The target was a bacterial cupin domain with the sequence: MTVVRHADRRRTETPNAVMTTLASPTLGGSGHALWQVRMDPGAAGPEHRMTGEQLWTVVDGAATVEIEGDGPSELGPGDTVVLPAGRLRRIVADERAGLSALVTGPGDARAELSDGTDRGTPGWIA

The starting antibody Fv, numbered sequentially along its heavy (HC) and light (LC) chains, was: VH: QVQLVQSGAEVKKPGASVKVSCKAFGYTFTDKLIHWVRQAPGQGLEWVGWINPEDGETNYAQKFQGRVTMTRDTSISTAYMELSRLRSDDTAVYYCARKGDIGDGLGIWGQGTMVTVSS VL: DIQMTQSPSSVSASVGDRVTIACRASESISIFLNWYQQRPGKAPQLLIYAASKLESGVPSRFSGSGSGTDFTLTINSLQPEDFATYYCQQNFEYPLTFGGGTKLEIK

Predicted complex (target, then binder):
Amino acid sequence: MTVVRHADRRRTETPNAVMTTLASPTLGGSGHALWQVRMDPGAAGPEHRMTGEQLWTVVDGAATVEIEGDGPSELGPGDTVVLPAGRLRRIVADERAGLSALVTGPGDARAELSDGTDRGTPGWIA
Amino acid sequence: QVQLVQSGAEVKKPGASVKVSCKAFGYTFTDKLIHWVRQAPGQGLEWVGWINPEDGETNYAQKFQGRVTMTRDTSISTAYMELSRLRSDDTAVYYCARKGDIGDGLGIWGQGTMVTVSS
Amino acid sequence: DIQMTQSPSSVSASVGDRVTIACRASESISIFLNWYQQRPGKAPQLLIYAASKLESGVPSRFSGSGSGTDFTLTINSLQPEDFATYYCQQNFEYPLTFGGGTKLEIK
């Protein structure tokens, strides 16, 4: 059993979001990654695909999920979206409330931008 | 009207410190990061860092780490940037800026504060 | 750090001309590119965000395009007030970085 204490969480910031890693391969030795995402009102993430499935649960605020092959879906507090591996997606935070979400997926998942650029395993997942 | 108003020009000697202020009007000061961007005479734009007025957290470009301190006073809706151990190549106009209401671009800029460092 | 390279560094053009300014990122930044106009003695003004979206109040003669590493700002039918320096800026990761600027001079 490994406990990752609140004080040991890893924070990663981009201009689009703040990710706080709660557990991952390098934080607690887990094959699963678990992190919090906060996005300011109107912020948008990049269009990308992941090599692993992700679950996104909205804790506060709202988001629109844009995913290849489907129309956009709106999410509110308590909603969970299942994002399949390999499909292009983008998360857009609500223009007024922003987004706070809890996210999980495989700790070895890799990100690829829409132009094929391999970003490797994001630091908040690794 | 959303506005950022900066303090006046400063003339400093090498080795001194300067503290520039940026007062926010027309919005809830704690809702938006305050970015600082500088521009040496005849040169391009260079990001210095930001402060989150809500909690005081900062993010500095590595070039300025150890010399810059950003603070804020929420009671008067004012952000500050202090740069220490000044050198002649710190001579620049220093801008504060925040994101516009929509999108991620810096849509609101202060008027700029000229800091001149000369012996 | 992501380096942003603008070309040309300066351009001379006449009122009514179409002007194109290029910006290249050292690595993919998706669509997270902003364009700013800076008139002499003034603070920068945001023109375009997310590569192609016009900021409120910006004339429709301005347009942006591109994704990944290669981006373009286009000014159709150049006006006298467009005399300025133009900067691109990536907003994909910290530190935020700007191109070196393109000075637009009107003949």

All structures and effects on binding were predicted computationally rather than measured.

The first mutant was LC S30I+N91Y+Y94F. In the starting design, which served as the initial reference, LC Ser30 grazed target Pro46, Glu47 and Leu113, LC Asn91 lay against target Pro15, and LC Tyr94 covered target Glu13, Thr14 and Pro15. The change was predicted to hurt binding severely. No reliable pose emerged, so contacts could not explain the loss.

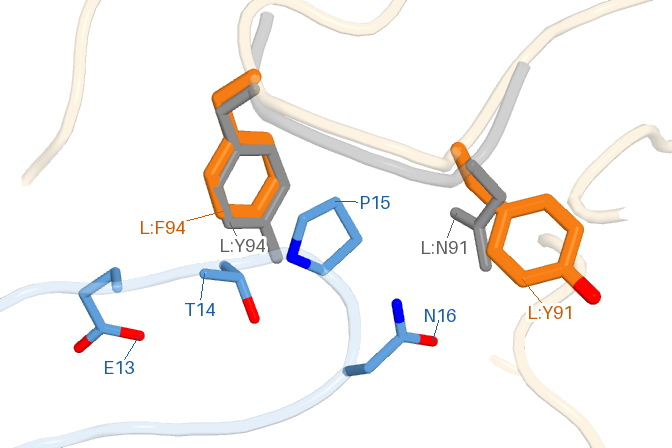
LC Y94F and N91Y, with old side chains in gray, new ones in orange, and target Glu13, Thr14, Pro15 and Asn16 in blue. Dashes in these pictures mark polar contacts in a single prediction; some don't hold up in repeat predictions, and the text doesn't count them.

LC Y94L+L96H replaced two CDR-L3 residues that both rested on target Pro15. In this mutant, the binder's predicted hold on the target was much weaker. The complex could not be modelled confidently, although a nonpolar surface around the proline may have been disrupted.

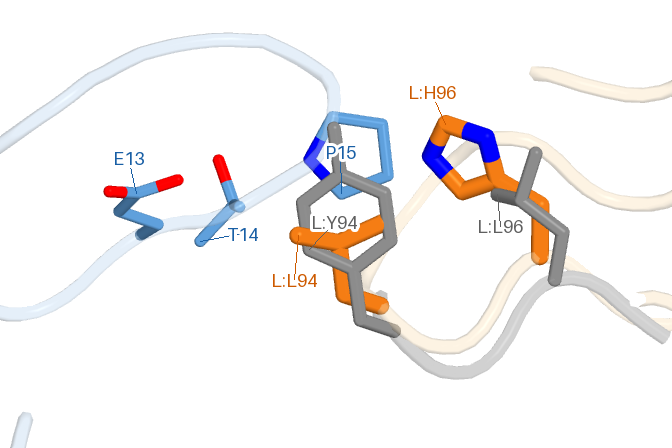
LC Y94L+L96H laid onto the earlier pose, with target Glu13, Thr14 and Pro15.

HC W50R + LC F92Y altered a tryptophan lying against target Glu13 and a phenylalanine contacting target Pro46, Leu113 and Arg119. What the pair produced was weaker predicted binding. HC Arg50 formed a salt bridge with Glu13, while LC Tyr92 hydrogen-bonded to Arg119 but left Pro46 and Leu113. The lost nonpolar packing may have outweighed the polar gains.

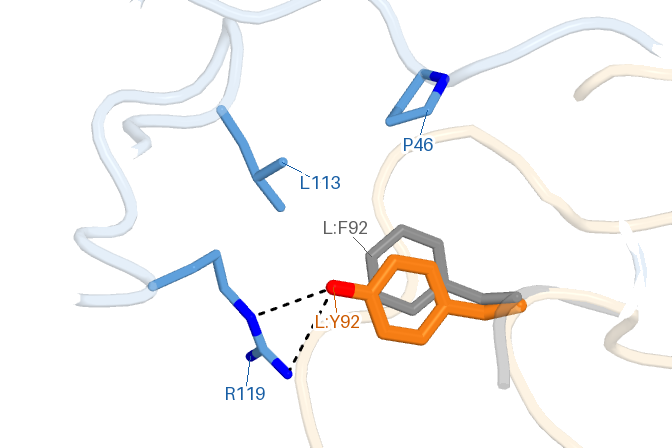
LC F92Y with target Pro46, Leu113 and Arg119.

HC K99R + LC Y94F changed a lysine that scarcely reached target Asp40 and the tyrosine spanning target Glu13 to Pro15. Placed in the reference, these replacements shifted predicted binding unfavorably. HC Arg99 gained a salt bridge with Asp40 and LC Phe94 kept the tyrosine's packing, so the contacts did not account for the decline.

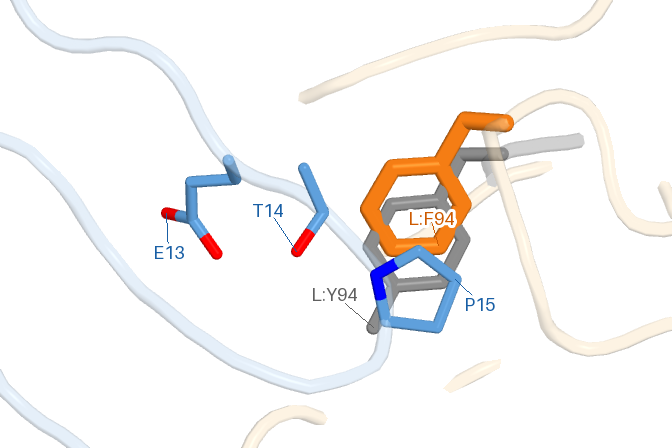
LC Y94F with target Glu13, Thr14 and Pro15.

Next came HC E57D+I102R + LC F32H. HC Glu57 paired with target Arg11, HC Ile102 brushed target Glu95, and LC Phe32 covered target Asn16, Ala44, Gly45 and Pro46. The change was predicted to hurt binding greatly. HC Arg102 paired with Glu95 and LC Ser30 gained contacts, but LC His32 retained only Gly45 and Pro46. The shorter HC Asp57 lost Arg11 while staying near the like-charged target Glu13, which plausibly contributed.

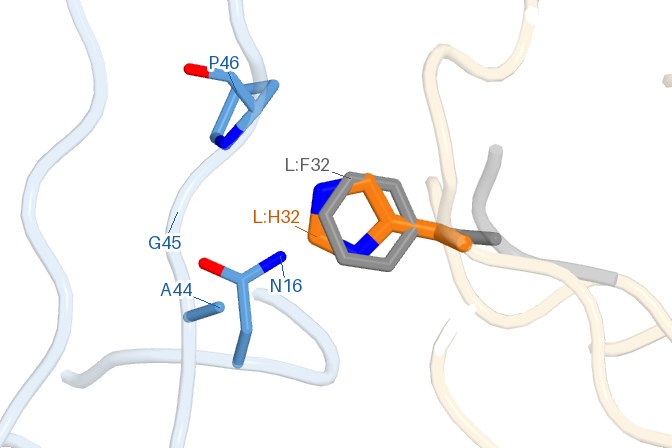
LC F32H with target Asn16, Ala44, Gly45 and Pro46.

HC W50K + LC I31D+F32D replaced the tryptophan on target Glu13, an isoleucine just touching target Arg90, and the same CDR-L1 phenylalanine. Here the modelled hold on the target was stronger, and the mutant became the reference. HC Lys50 formed a salt bridge with Glu13, LC Asp31 with Arg90, and HC Asp55 with target Arg38, while HC Glu57 was no longer close to Glu13. Better charge matching probably compensated for the packing lost at LC position 32.

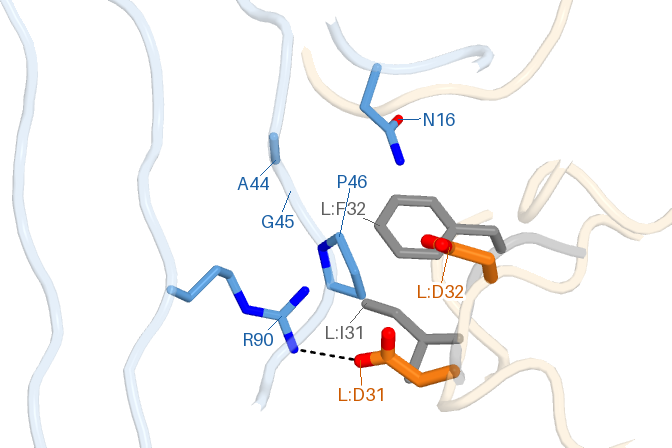
LC I31D+F32D with target Asn16, Ala44, Gly45, Pro46 and Arg90.

HC I102G + LC S28F removed the isoleucine near target Glu95 and a serine that hydrogen-bonded to target Asp115 and lay against target Thr117. The computed result was weaker binding. HC Gly102 made no lasting contact, LC Phe28 rested on target Leu113 and Asp115, and LC Glu27 lost its salt bridge to target Arg119. The ring's packing seemed a poor substitute for these polar bonds.

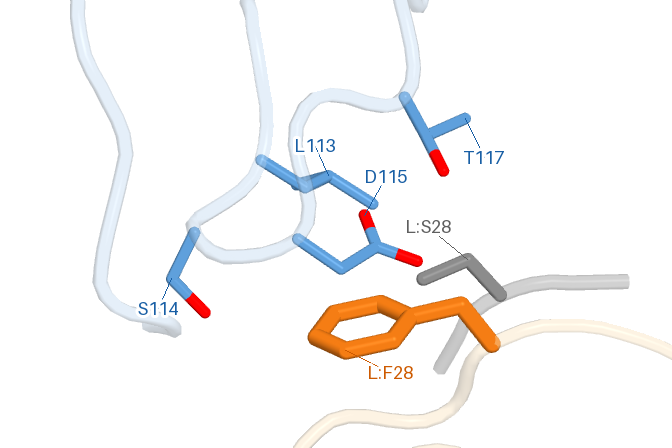
LC S28F with target Leu113, Ser114, Asp115 and Thr117.

HC N59L + LC S28R exchanged that serine again, along with an asparagine marginally touching target Glu13. Introduced into the reference, the pair shifted predicted binding sharply for the worse. HC Leu59 had no steady partner, and LC Arg28 lay against target Asp115 without forming a salt bridge. LC Glu27 again lost target Arg119, suggesting that bulk at position 28 disturbed its neighbor.

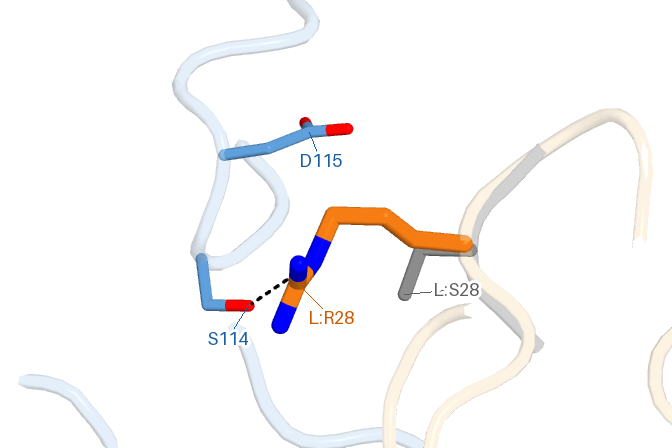
LC S28R with target Ser114 and Asp115, the old binder laid onto the new pose.

LC S28V+D32E altered the serine bonded to target Asp115 and an aspartate skimming target Asn16 and Pro46. The change was predicted to impair binding substantially. LC Glu32 gained a hydrogen bond to Asn16, whereas LC Val28 offered only packing against target Leu113, Asp115 and Thr117. Loss of the serine's hydrogen bond, common to all three replacements there, was a likely cost.

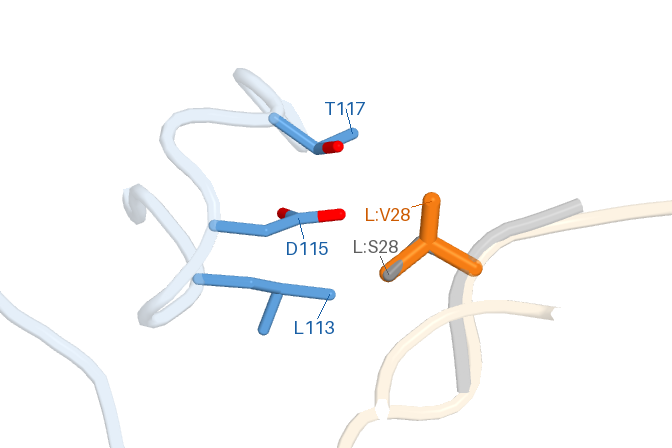
LC S28V with target Leu113, Asp115 and Thr117.

HC D55I + LC Y94V+L96R replaced the aspartate paired with target Arg38 and two residues resting on target Pro15. In this mutant, the expected hold on the target was far weaker. No dependable pose was obtained, but removing a salt bridge and placing a charge beside the proline could both have been harmful.

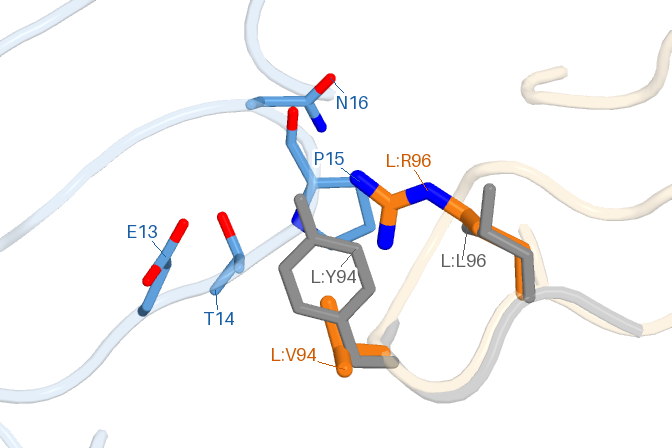
LC Y94V+L96R laid onto the earlier pose, with target Glu13 through Asn16.

LC S30D+D32H changed two lightly engaged residues, the serine near target Pro46, Glu47 and Leu113 and the aspartate near target Asn16 and Pro46. What it produced was tighter predicted binding, and it became the reference. Both new side chains lay against Pro46. LC Asp30 bonded to the Glu47 backbone and paired with target Arg90, while LC His32 and the LC Asn91 backbone hydrogen-bonded to Asn16. This network apparently outweighed the loss of the bridge between HC Asp55 and target Arg38.

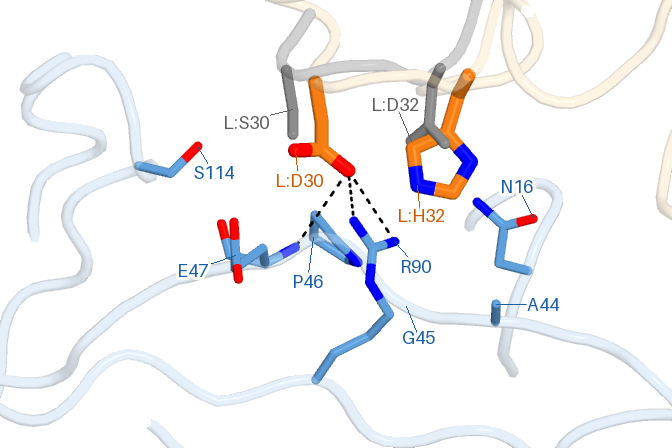
LC S30D+D32H with target residues including Asn16, Pro46, Glu47 and Arg90.

HC D104Y + LC L96F enlarged an aspartate that brushed target Asn16 and Gly42 to Ala44, and the leucine on target Pro15. In the reference, these replacements shifted computed binding very unfavorably. HC Tyr104 lay against target Ala43 and Ala44, and LC Phe96 still met Pro15. The contacts gave no clear explanation, though crowding was possible.

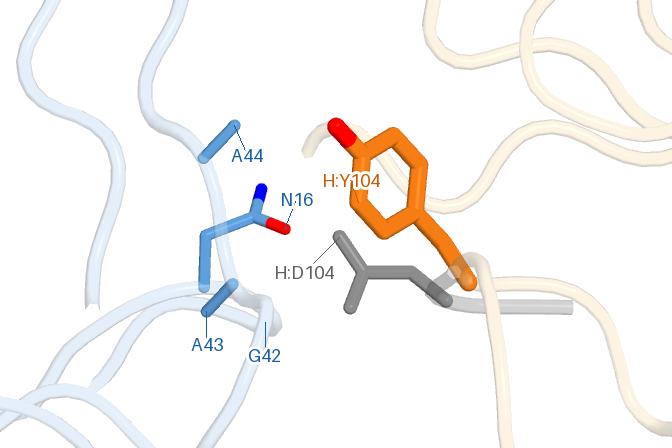
HC D104Y with target Asn16, Gly42, Ala43 and Ala44.

LC D30W+H32T replaced the aspartate holding target Glu47 and Arg90 and the histidine bonded to target Asn16. The change was predicted to hurt binding. LC Trp30 spread over target Pro46, His48, Ala111, Leu113 and Arg119, while LC Thr32 kept only Pro46. The pose shifted, bringing CDR-H1 onto target Pro41 but detaching LC Glu27 and Ser28 from their partners. Broader packing apparently could not repay the lost polar bonds.

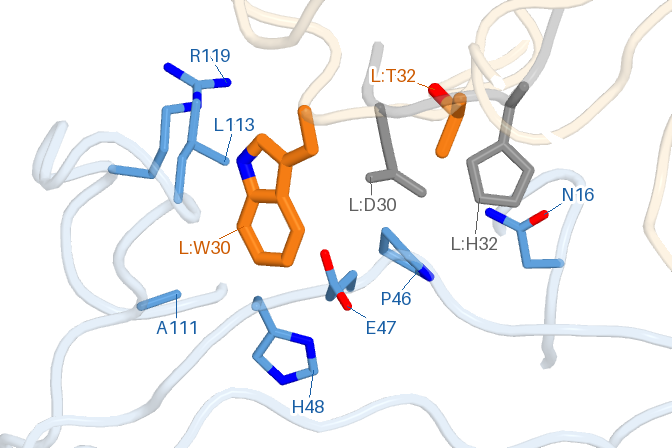
LC D30W+H32T with target residues including Asn16, Pro46, His48, Leu113 and Arg119.

HC K50W + LC D30Y+N91S altered the salt-bridge partners of target Glu13 and Arg90, together with the asparagine contacting target Pro15 and Asn16. The mutant's modelled hold on the target was much weaker. Its pose was uncertain, leaving the removal of those charge pairs as one plausible cause.

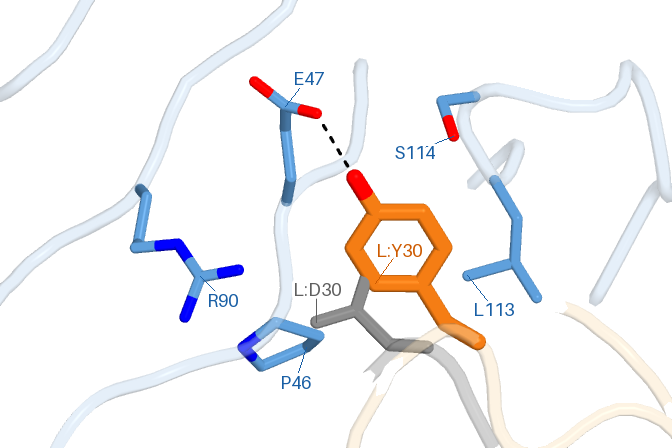
LC D30Y with target Pro46, Glu47, Arg90, Leu113 and Ser114.

HC L33N + LC D31I replaced a leucine without a steady target contact and returned the aspartate paired with target Arg90 to isoleucine. The pair yielded tighter predicted binding and became the reference. HC Asn33 hydrogen-bonded to target Glu13, and HC Lys99 engaged target Asp40 and the Pro15 backbone, although HC Lys50 now lay near the like-charged target Arg11. LC Ile31 rested against Arg90, whose charge was perhaps already satisfied by LC Asp30.

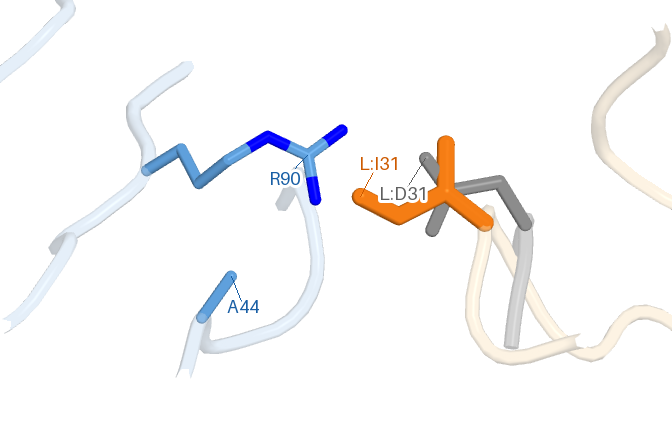
LC D31I with target Ala44 and Arg90.

HC G103H + LC E27Q changed a glycine bonded backbone to backbone with target Pro41 and the glutamate paired with target Arg119. Placed in the reference, it left predicted binding about where it was, and it was not carried forward. HC His103 only grazed target Pro41 and Gly42, LC Gln27 scarcely reached Arg119, and hydrogen bonds to target Pro15 and Asn16 disappeared. The contacts did not explain why these losses were tolerated.

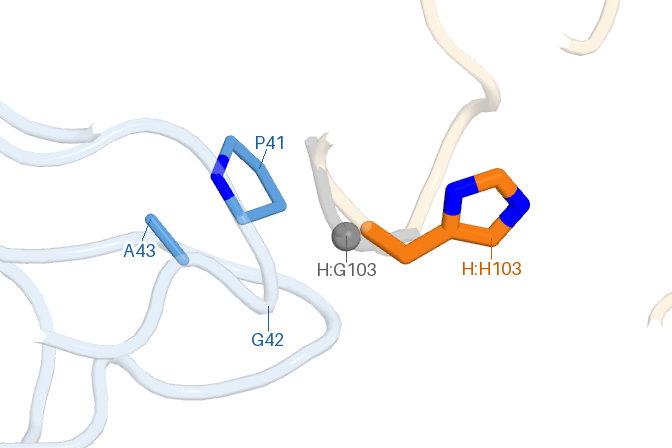
HC G103H with target Pro41, Gly42 and Ala43.

The best design overall carried HC L33N+W50K + LC S30D+F32H. It had a confidently modelled interface and was predicted to bind far better than the starting design. Its sequence was: VH: QVQLVQSGAEVKKPGASVKVSCKAFGYTFTDKNIHWVRQAPGQGLEWVGKINPEDGETNYAQKFQGRVTMTRDTSISTAYMELSRLRSDDTAVYYCARKGDIGDGLGIWGQGTMVTVSS VL: DIQMTQSPSSVSASVGDRVTIACRASESIDIHLNWYQQRPGKAPQLLIYAASKLESGVPSRFSGSGSGTDFTLTINSLQPEDFATYYCQQNFEYPLTFGGGTKLEIK

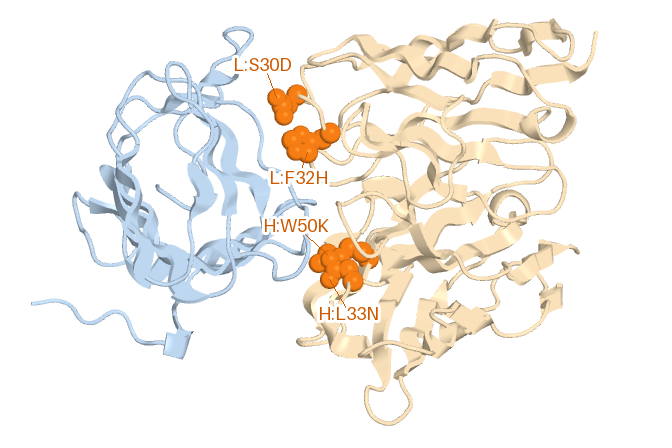
The final complex, with the target in pale blue, the binder in pale orange, and side chains differing from the start as orange spheres.

Because every mutant combined replacements, preferences at single positions remained inferences. The predictions favored polar side chains matched to the target's charges: HC Lys50 and Asn33 at target Glu13, HC Lys99 at target Asp40, and LC Asp30 at target Arg90, with LC His32 nearby joining target Asn16, Ala44 and Pro46. In the final model, acidic HC Glu54, HC Asp55 and LC Glu93 also paired with target Arg38, Arg11 and Arg119, respectively. Close packing came from LC Asn91, Tyr94 and Leu96 around target Pro15, and from LC Phe92 on target Pro46 and Leu113. The predictions disfavored mutants that altered these CDR-L3 residues, replaced the small hydroxyl-bearing LC Ser28, or put an aromatic ring at LC position 30. They favored adding complementary charges and hydrogen bonds while leaving the CDR-L3 packing on both target prolines intact.